Engineer: The target is a DUF5615 domain-containing protein: MSKIKFLLDADLPRSSVEVIRKLDFEVEDVRDIGLGSAKDREIIEYAKKNGRIIITRDTDFGEVLRYPDHPGAIIFRLPYTFTAREINKRLKEFLDSVNENEIKNAIIIVELERYRRRPLE

The starting minibinder is: QRRRGRFRFYYNDASWELQDRMWRLYLRLRKRMSAADAVARVAARFGLSEDHEIIRDLREDVEILQ

This is the structural model for those sequences.
């Protein structure tokens, strides 16, 4: 696994796909694979099966992400008033700065100026 | 990786190792006690007050990931 793969939740802009791809990461958008309205457990099952780290803005997702049955997740806790451009700027800044080893097997909680890492076991 | 300091706050890369250890302890304790009791025991085990920013962050993330 030399390359991180992501699964983008519907809470992020569709334009985030291009931001992630320009940083040379593989990504799928749940809306493009028939999971745009899927339950959280279905999204996690897909992520586990396909070795994809979930990117989401939904902290309610945390109730199911705490279990170590997926390869990891990144939760962006950004103001709900952020535009797609503001979200994408934050996303790019985070992915530019993070070491890939930090995001595997962990929940990363990203805020405006900092992030925290919570390993899954 | 030095540029990660703009994104990282006050307790840098070295402190995330401490937070990883605290979180893993929390996960073990949570199996047999309430989240609140587990956080309190983590704080006590590491000699940190409940008002310490690391403990406040732990509590917030426990709430997110409960």
């Amino acid at each position: 696994m030399s390359k991180i793969k992501f699964l983008l939740d519907a809470d992020l802009p569709r334009s985030s796909v291009e931001v992630i791809r320009k940083l040379d990461f593989e990504v799928e958008d749940v809306r493009d694979i028939g999971l745009g309205s899927a339950k959280d457990r279905e999204i996690i099952e897909y992520a586990k099966k396909n070795g994809r780290i979930i990117i989401t803005r939904d902290t309610d997702f945390g109730e199911v992400l705490r279990y170590p049955d997926h390869p990891g997740a990144i939760i962006f806790r950004l103001p709900y008033t952020f535009t797609a451009r503001e979200i994408n700027k934050r996303l790019k800044e985070f992915l530019d700065s993070v070491n890939e080893n930090e995001i595997k097997n962990a929940i990363i909680i990203v805020e405006l100026e900092r992030y925290r890492r919570r390993p899954l076991e | 990786q030095r540029r990660r300091g703009r994104f990282r706050f006050y307790y840098n890369d070295a402190s995330w190792e401490l937070q990883d250890r605290m979180w893993r302890l929390y996960l073990r304790l949570r199996k047999r006690m309430s989240a609140a009791d587990a956080v309190a025991r983590v704080a006590a085990r590491f000699g940190l007050s409940e008002d310490h920013e690391i403990i406040r962050d732990l509590r917030e993330d426990v709430e997110i990931l409960q």

Analyst: All structures and binding effects here are computed predictions, not measurements.

Engineer: What about proline in place of the binder's Phe7, with arginine in place of Glu17?

Analyst: Loop residue Phe7 lies against a target patch including Phe94, Val110 and Tyr115; Glu17, in helix 1, has no steady partner. The candidate ranks better and becomes the running best. Neither new residue holds a contact, so contacts don't explain the gain.

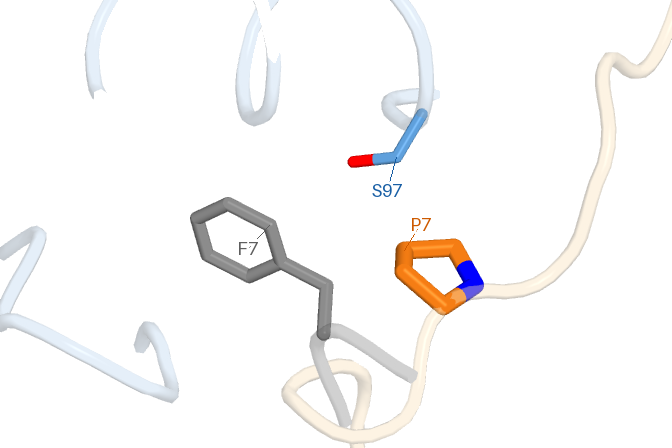
Proline in place of Phe7 near target Ser97, with the old side chain gray, the new orange and target residues blue. These views use one predicted model apiece and draw its polar contacts as dashes; only those that persist from model to model count as bonds in the text.

Engineer: Glutamine in place of Trp23 and methionine in place of Leu27?

Analyst: In helix 1, Trp23 rests on target Arg118 and Pro119, hydrogen-bonding to the latter's backbone, while Leu27 meets target Glu121. Predicted binding is far weaker, with no reliable pose. Losing the indole may matter, though neither mutation is isolated.

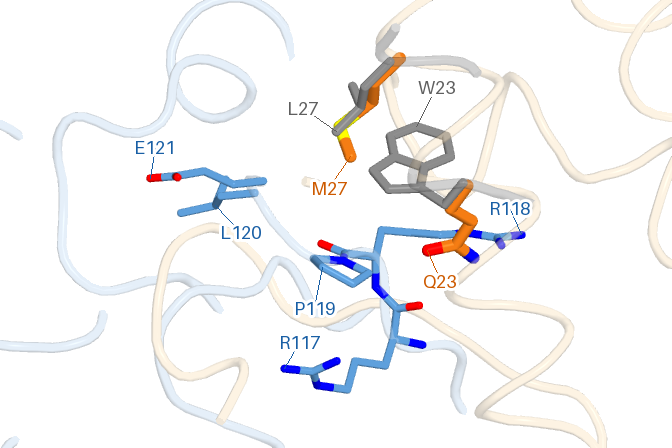
Glutamine and methionine in place of Trp23 and Leu27, overlaid on the earlier pose beside target Arg118, Pro119 and Glu121.

Engineer: Isoleucine in place of Arg3?

Analyst: This loop arginine only grazes target Asn99. The ranking is essentially unchanged, so Arg3 stays. Isoleucine merely brushes target Glu93 and Glu113, suggesting a peripheral position.

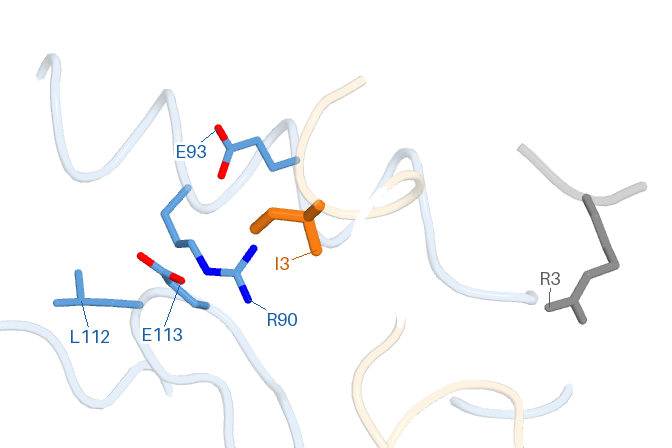
Isoleucine in place of Arg3, near target Glu93 and Glu113.

Engineer: Asparagine in place of Trp23, alone?

Analyst: That removes the ring lying on target Arg118 and Pro119. It ranks far worse and cannot be placed confidently. A small amide can donate a hydrogen bond, but probably lacks tryptophan's reach and surface.

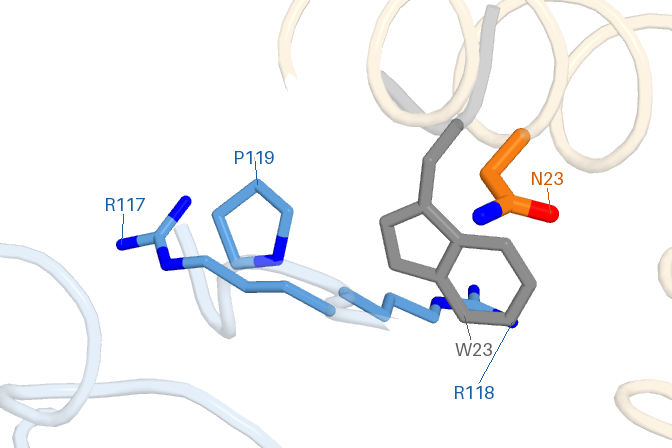
Asparagine in place of Trp23, beside target Arg118 and Pro119.

Engineer: Isoleucine in place of Tyr10, alanine in place of Asp20, lysine in place of Arg24 and tyrosine in place of Leu58?

Analyst: Tyr10 touches target Tyr115, Asp20 forms a salt bridge with target Arg117, Arg24 meets target Pro119 and Glu121, and Leu58 skims target Arg118. Together the mutations rank far worse. Tyr58 settles against that arginine, but the other three disengage. The lost salt bridge is one plausible cause.

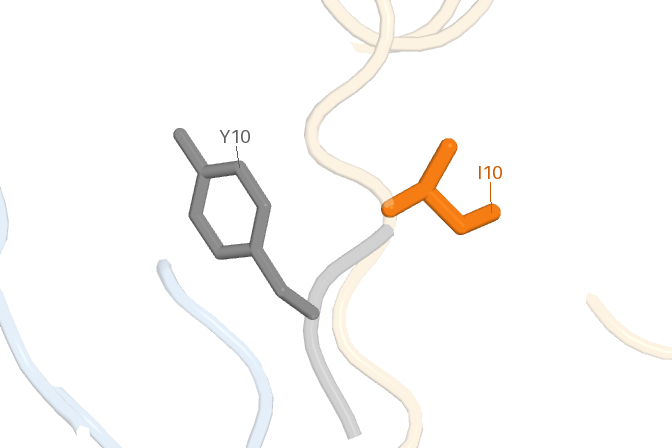
Isoleucine in place of Tyr10, with no target residue close enough to draw.

Engineer: Isoleucine in place of Arg6, alanine in place of both Phe9 and Gln19, and glutamate in place of Arg41?

Analyst: Neither arginine has a lasting contact; Phe9 touches target Glu113, and Gln19 grazes target Arg116 and Arg118. This candidate is predicted to bind more tightly, and all four mutations join the running best. Ile6 nestles against target Glu93, Phe94, Val110 and Arg114, while Pro7 and Ala9 form backbone hydrogen bonds with target Tyr115. A hydrophobic anchor plus strand pairing may explain the gain, though no single mutation can take credit.

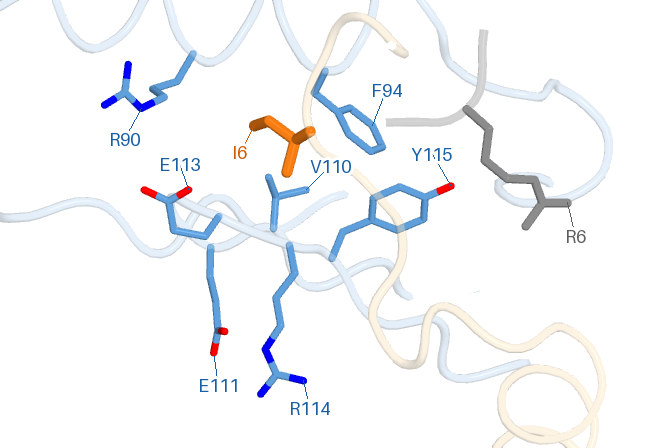
Isoleucine in place of Arg6, near target Phe94, Val110 and Arg114.

Engineer: Leucine in place of both Arg8 and Trp23, threonine in place of Leu58 and glutamine in place of Asp61?

Analyst: Arg8 pairs with target Glu102, and Asp61 with target Arg116 and Arg118. Trp23 also leans on that last arginine, which Leu58 brushes. Binding is predicted to be far weaker, and no dependable pose emerges. Removing salt bridges along with the indole probably costs too many anchors.

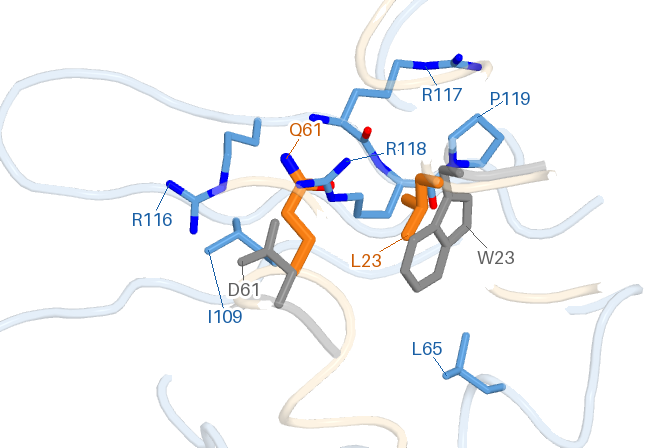
Glutamine and leucine in place of Asp61 and Trp23, overlaid on the earlier pose near target Arg116, Arg118 and Pro119.

Engineer: Leucine in place of Ala9?

Analyst: Ala9 sits against target Arg114 and bonds to the neighboring Tyr115 backbone. Leucine ranks worse. It touches target Arg114 and Arg116, but the backbone bond and much of Ile6's packing vanish. Its bulk may push the loop off the strand.

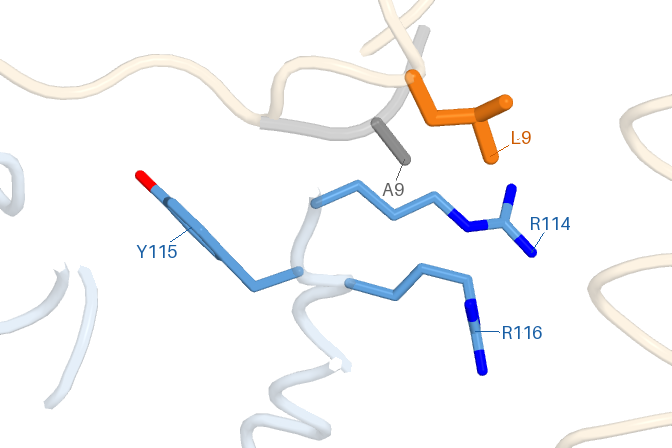
Leucine in place of Ala9, beside target Arg114, Tyr115 and Arg116.

Engineer: Tyrosine in place of Asp20?

Analyst: From helix 1, Asp20 pairs with target Arg117 and touches target Pro119. The candidate is predicted to bind far more weakly. Tyrosine keeps only the proline contact, the binder shifts, and its Ile6 loses packing. The charge pair likely helps hold the binder in register.

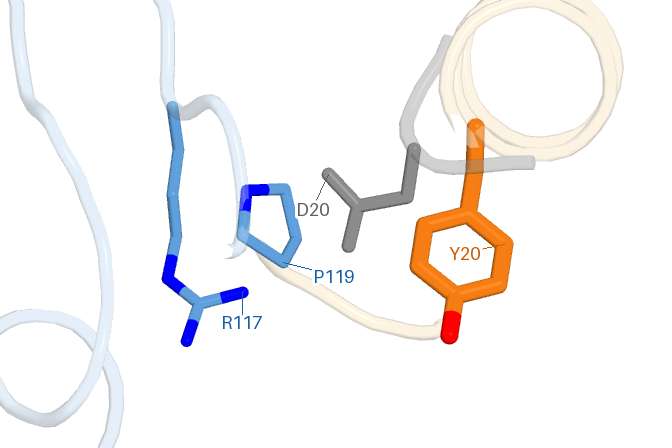
Tyrosine in place of Asp20, beside target Arg117 and Pro119.

Engineer: Glycine in place of Ala9 and histidine in place of Trp23?

Analyst: Ala9 bonds to the target backbone at Tyr115, and Trp23 at Pro119. This ranks far worse. Histidine still meets target Arg118 and Pro119, but both hydrogen bonds disappear. A floppier loop and a shorter ring could each contribute.

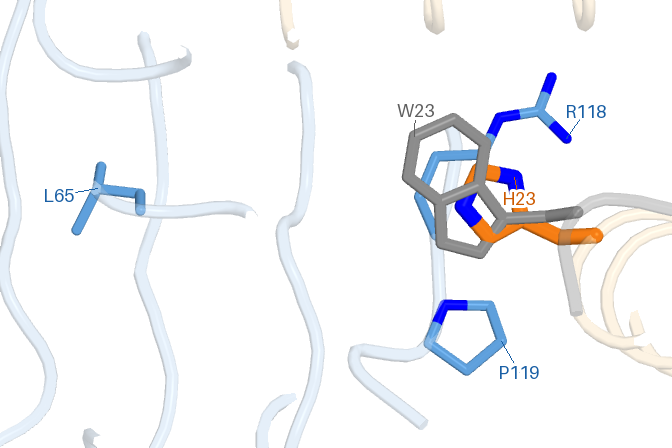
Histidine in place of Trp23, near the target's Leu65, Arg118 and Pro119.

Engineer: Alanine in place of Ile6, histidine in place of Arg8, and valine in place of both Ile64 and Gln66?

Analyst: Ile6 covers target Phe94 and Val110, Arg8 pairs with target Glu102, Ile64 meets target Thr59 and Arg77, and Gln66 has no stable partner. The ranking is far worse. Val64 keeps those contacts, but positions 6 and 8 let go and the pose moves, which points toward the loop mutations.

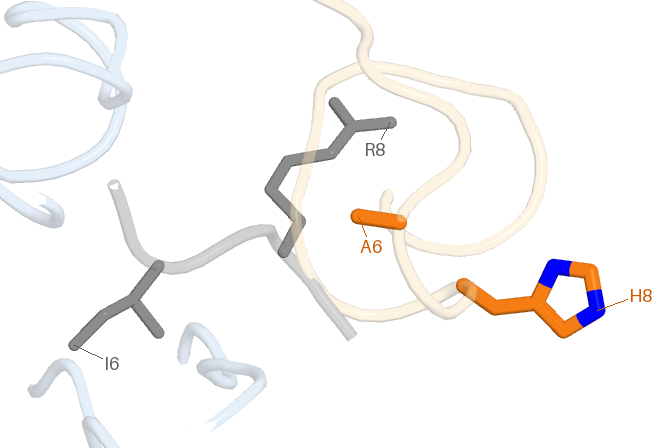
Alanine and histidine in place of Ile6 and Arg8, with no target residue within drawing range.

Engineer: Glutamate in place of Asp61?

Analyst: Asp61, in helix 3, bridges target Arg116 and Arg118 and touches target Ile109. Modelled binding is far weaker, without a trustworthy pose. The charge is unchanged, so the extra methylene probably misplaces the carboxylate.

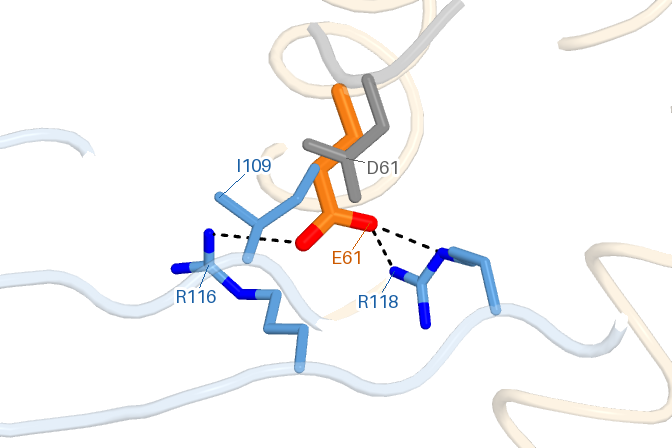
Glutamate in place of Asp61, near target Ile109, Arg116 and Arg118.

Engineer: Aspartate in place of Glu60?

Analyst: On the same helix, Glu60 pairs with target Arg77, close to the target's like-charged Glu111. This mutation ranks worse. Aspartate makes no steady contact, apparently being too short to reach the arginine.

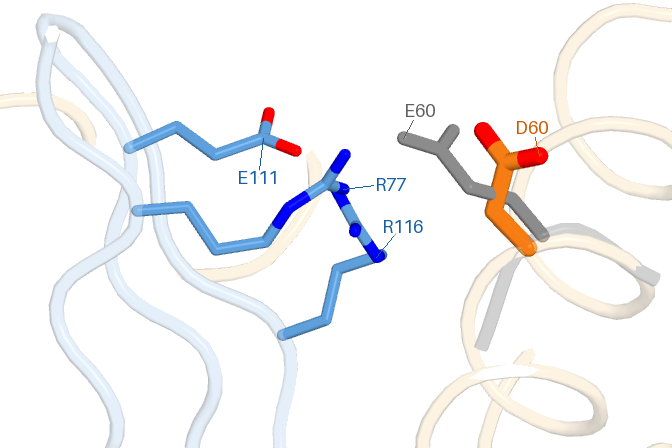
Aspartate in place of Glu60, near target Arg77 and Glu111.

Engineer: Valine in place of Pro7?

Analyst: Pro7 touches target Glu113 and shares a backbone bond with target Tyr115. With valine, the binder is predicted to bind far more weakly. Both contacts go, as does much of Ile6's packing. Proline's ring may preshape the loop.

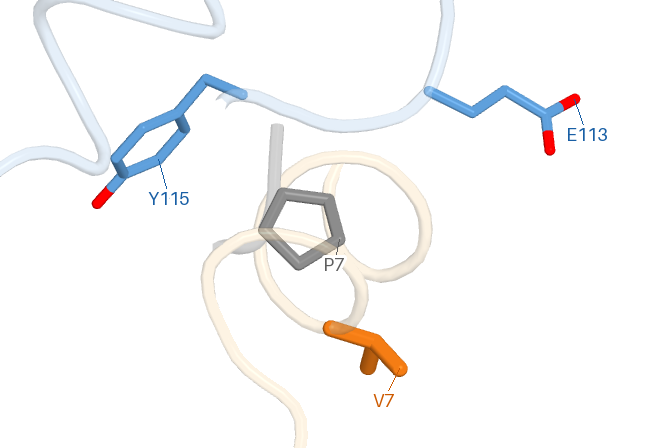
Valine in place of Pro7, beside target Glu113 and Tyr115.

Engineer: Phenylalanine in place of Tyr10, proline in place of Leu27, arginine in place of Glu60 and tyrosine in place of the binder's Leu65?

Analyst: The first two only skim the target; Glu60 pairs with target Arg77, and Leu65 rests on target Ile107. The candidate ranks far worse, with no convincing placement. Proline may disrupt helix 1 and arginine may repel target Arg77, but their effects aren't separable.

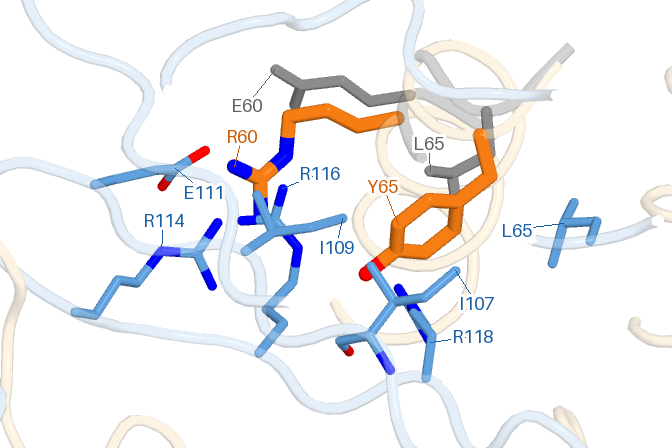
Tyrosine and arginine in place of binder Leu65 and Glu60, overlaid on the earlier pose near target Ile107, Ile109 and Glu111.

Engineer: Phenylalanine in place of Arg8?

Analyst: Arg8 forms a salt bridge with target Glu102 and lies along target Tyr115. Expected binding is far weaker. Phenylalanine holds neither contact and Ile6 loosens, suggesting that the charge pair secures the wider loop.

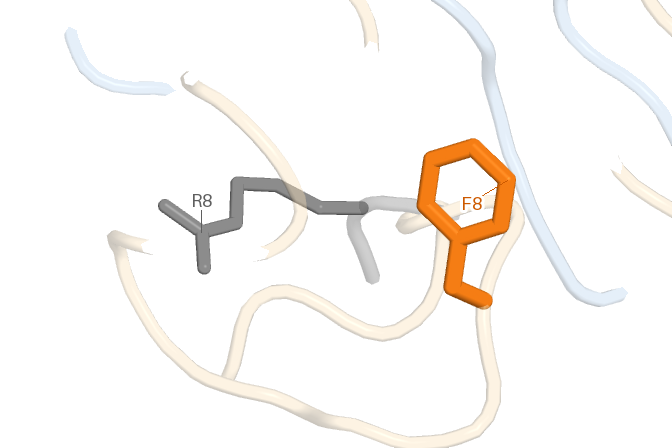
Phenylalanine in place of Arg8, with no target residue near enough to show.

Engineer: Glutamate in place of Tyr11?

Analyst: This loop tyrosine has no persistent target contact. The candidate ranks better and is now the running best. Glutamate has no steady partner either, although binder Leu65 gains target Ile109. Contacts hardly explain it; distant attraction to the target's arginine-rich strand is one possibility.

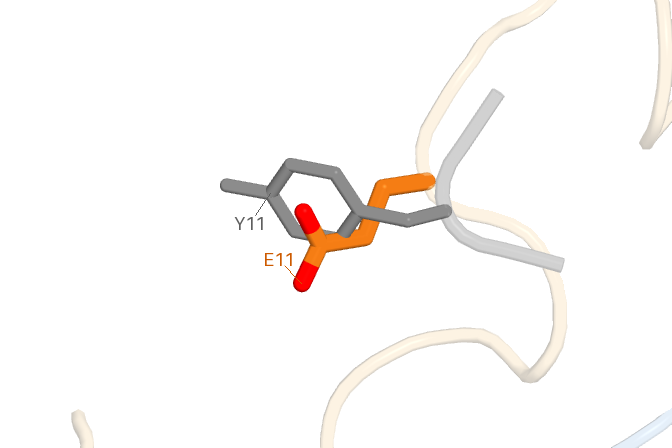
Glutamate in place of Tyr11, with no target residue close enough to appear.

Engineer: Methionine in place of Ile6?

Analyst: Ile6 sits against target Glu93, Phe94, Val110 and Arg114. Methionine ranks worse. It keeps those partners and adds target Glu113, Tyr115 and Ser97, while binder Asp61 loses target Ile109. More contacts need not help: the stiffer, branched isoleucine may cost less to immobilize.

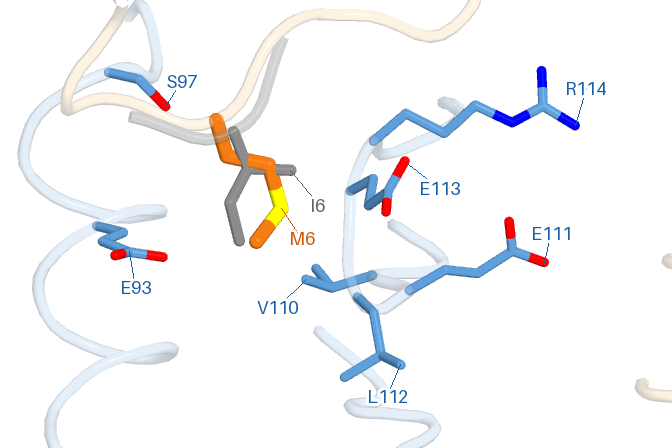
Methionine in place of Ile6, near target Glu93, Ser97 and Val110.

Engineer: Glutamate in place of Asp57?

Analyst: Asp57, in helix 3, pairs with target Arg114, touches target Arg116 and makes a backbone hydrogen bond to target Arg118. The candidate is predicted to bind far more weakly. Glutamate keeps the first two contacts but loses the hydrogen bond. Extra length may strain the fit, though the contact change seems small for such a drop.

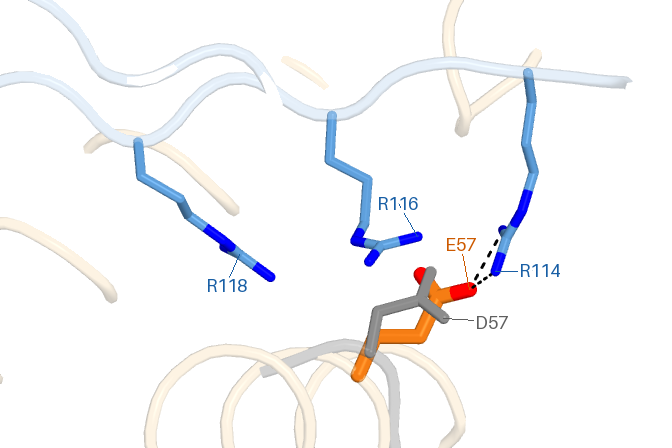
Glutamate in place of Asp57, beside target Arg114, Arg116 and Arg118.

Engineer: Which design is best overall?

Analyst: The one carrying Ile6, Pro7, Ala9, Glu11, Arg17, Ala19 and Glu41. It ranks far better than the start, with a confidently predicted interface: QRRRGIPRAYENDASWRLADRMWRLYLRLRKRMSAADAVAEVAARFGLSEDHEIIRDLREDVEILQ

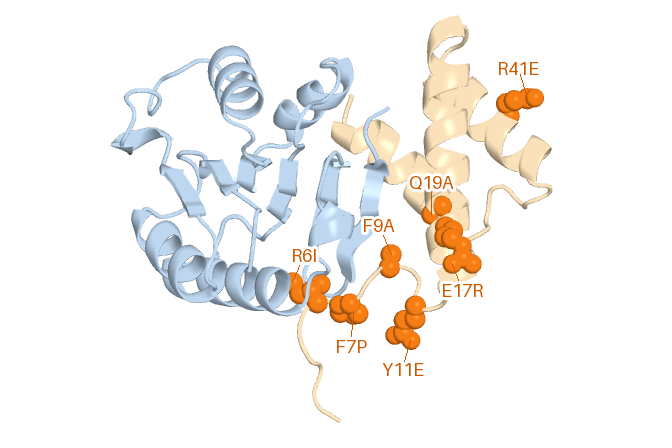
The final complex, with the target pale blue, the binder pale orange and side chains that differ from the start as orange spheres.

Engineer: What does this target want from a binder?

Analyst: The predictions favor a loop paired with the backbone of target Tyr115: branched, hydrophobic Ile6, rigid Pro7, positive Arg8 facing target Glu102, and small Ala9. In helix 1, they favor Asp20 opposite target Arg117 and Trp23's large, hydrogen-bonding ring on target Pro119.

In helix 3, they favor acids of particular lengths: short Asp57 and Asp61 against target Arg114, Arg116 and Arg118, and longer Glu60 reaching target Arg77. Binder Ile64 and Leu65 add hydrophobic packing, though neither is varied alone. The predictions argue against shrinking Trp23, enlarging Ala9, loosening the loop, removing salt bridges or treating aspartate and glutamate as interchangeable.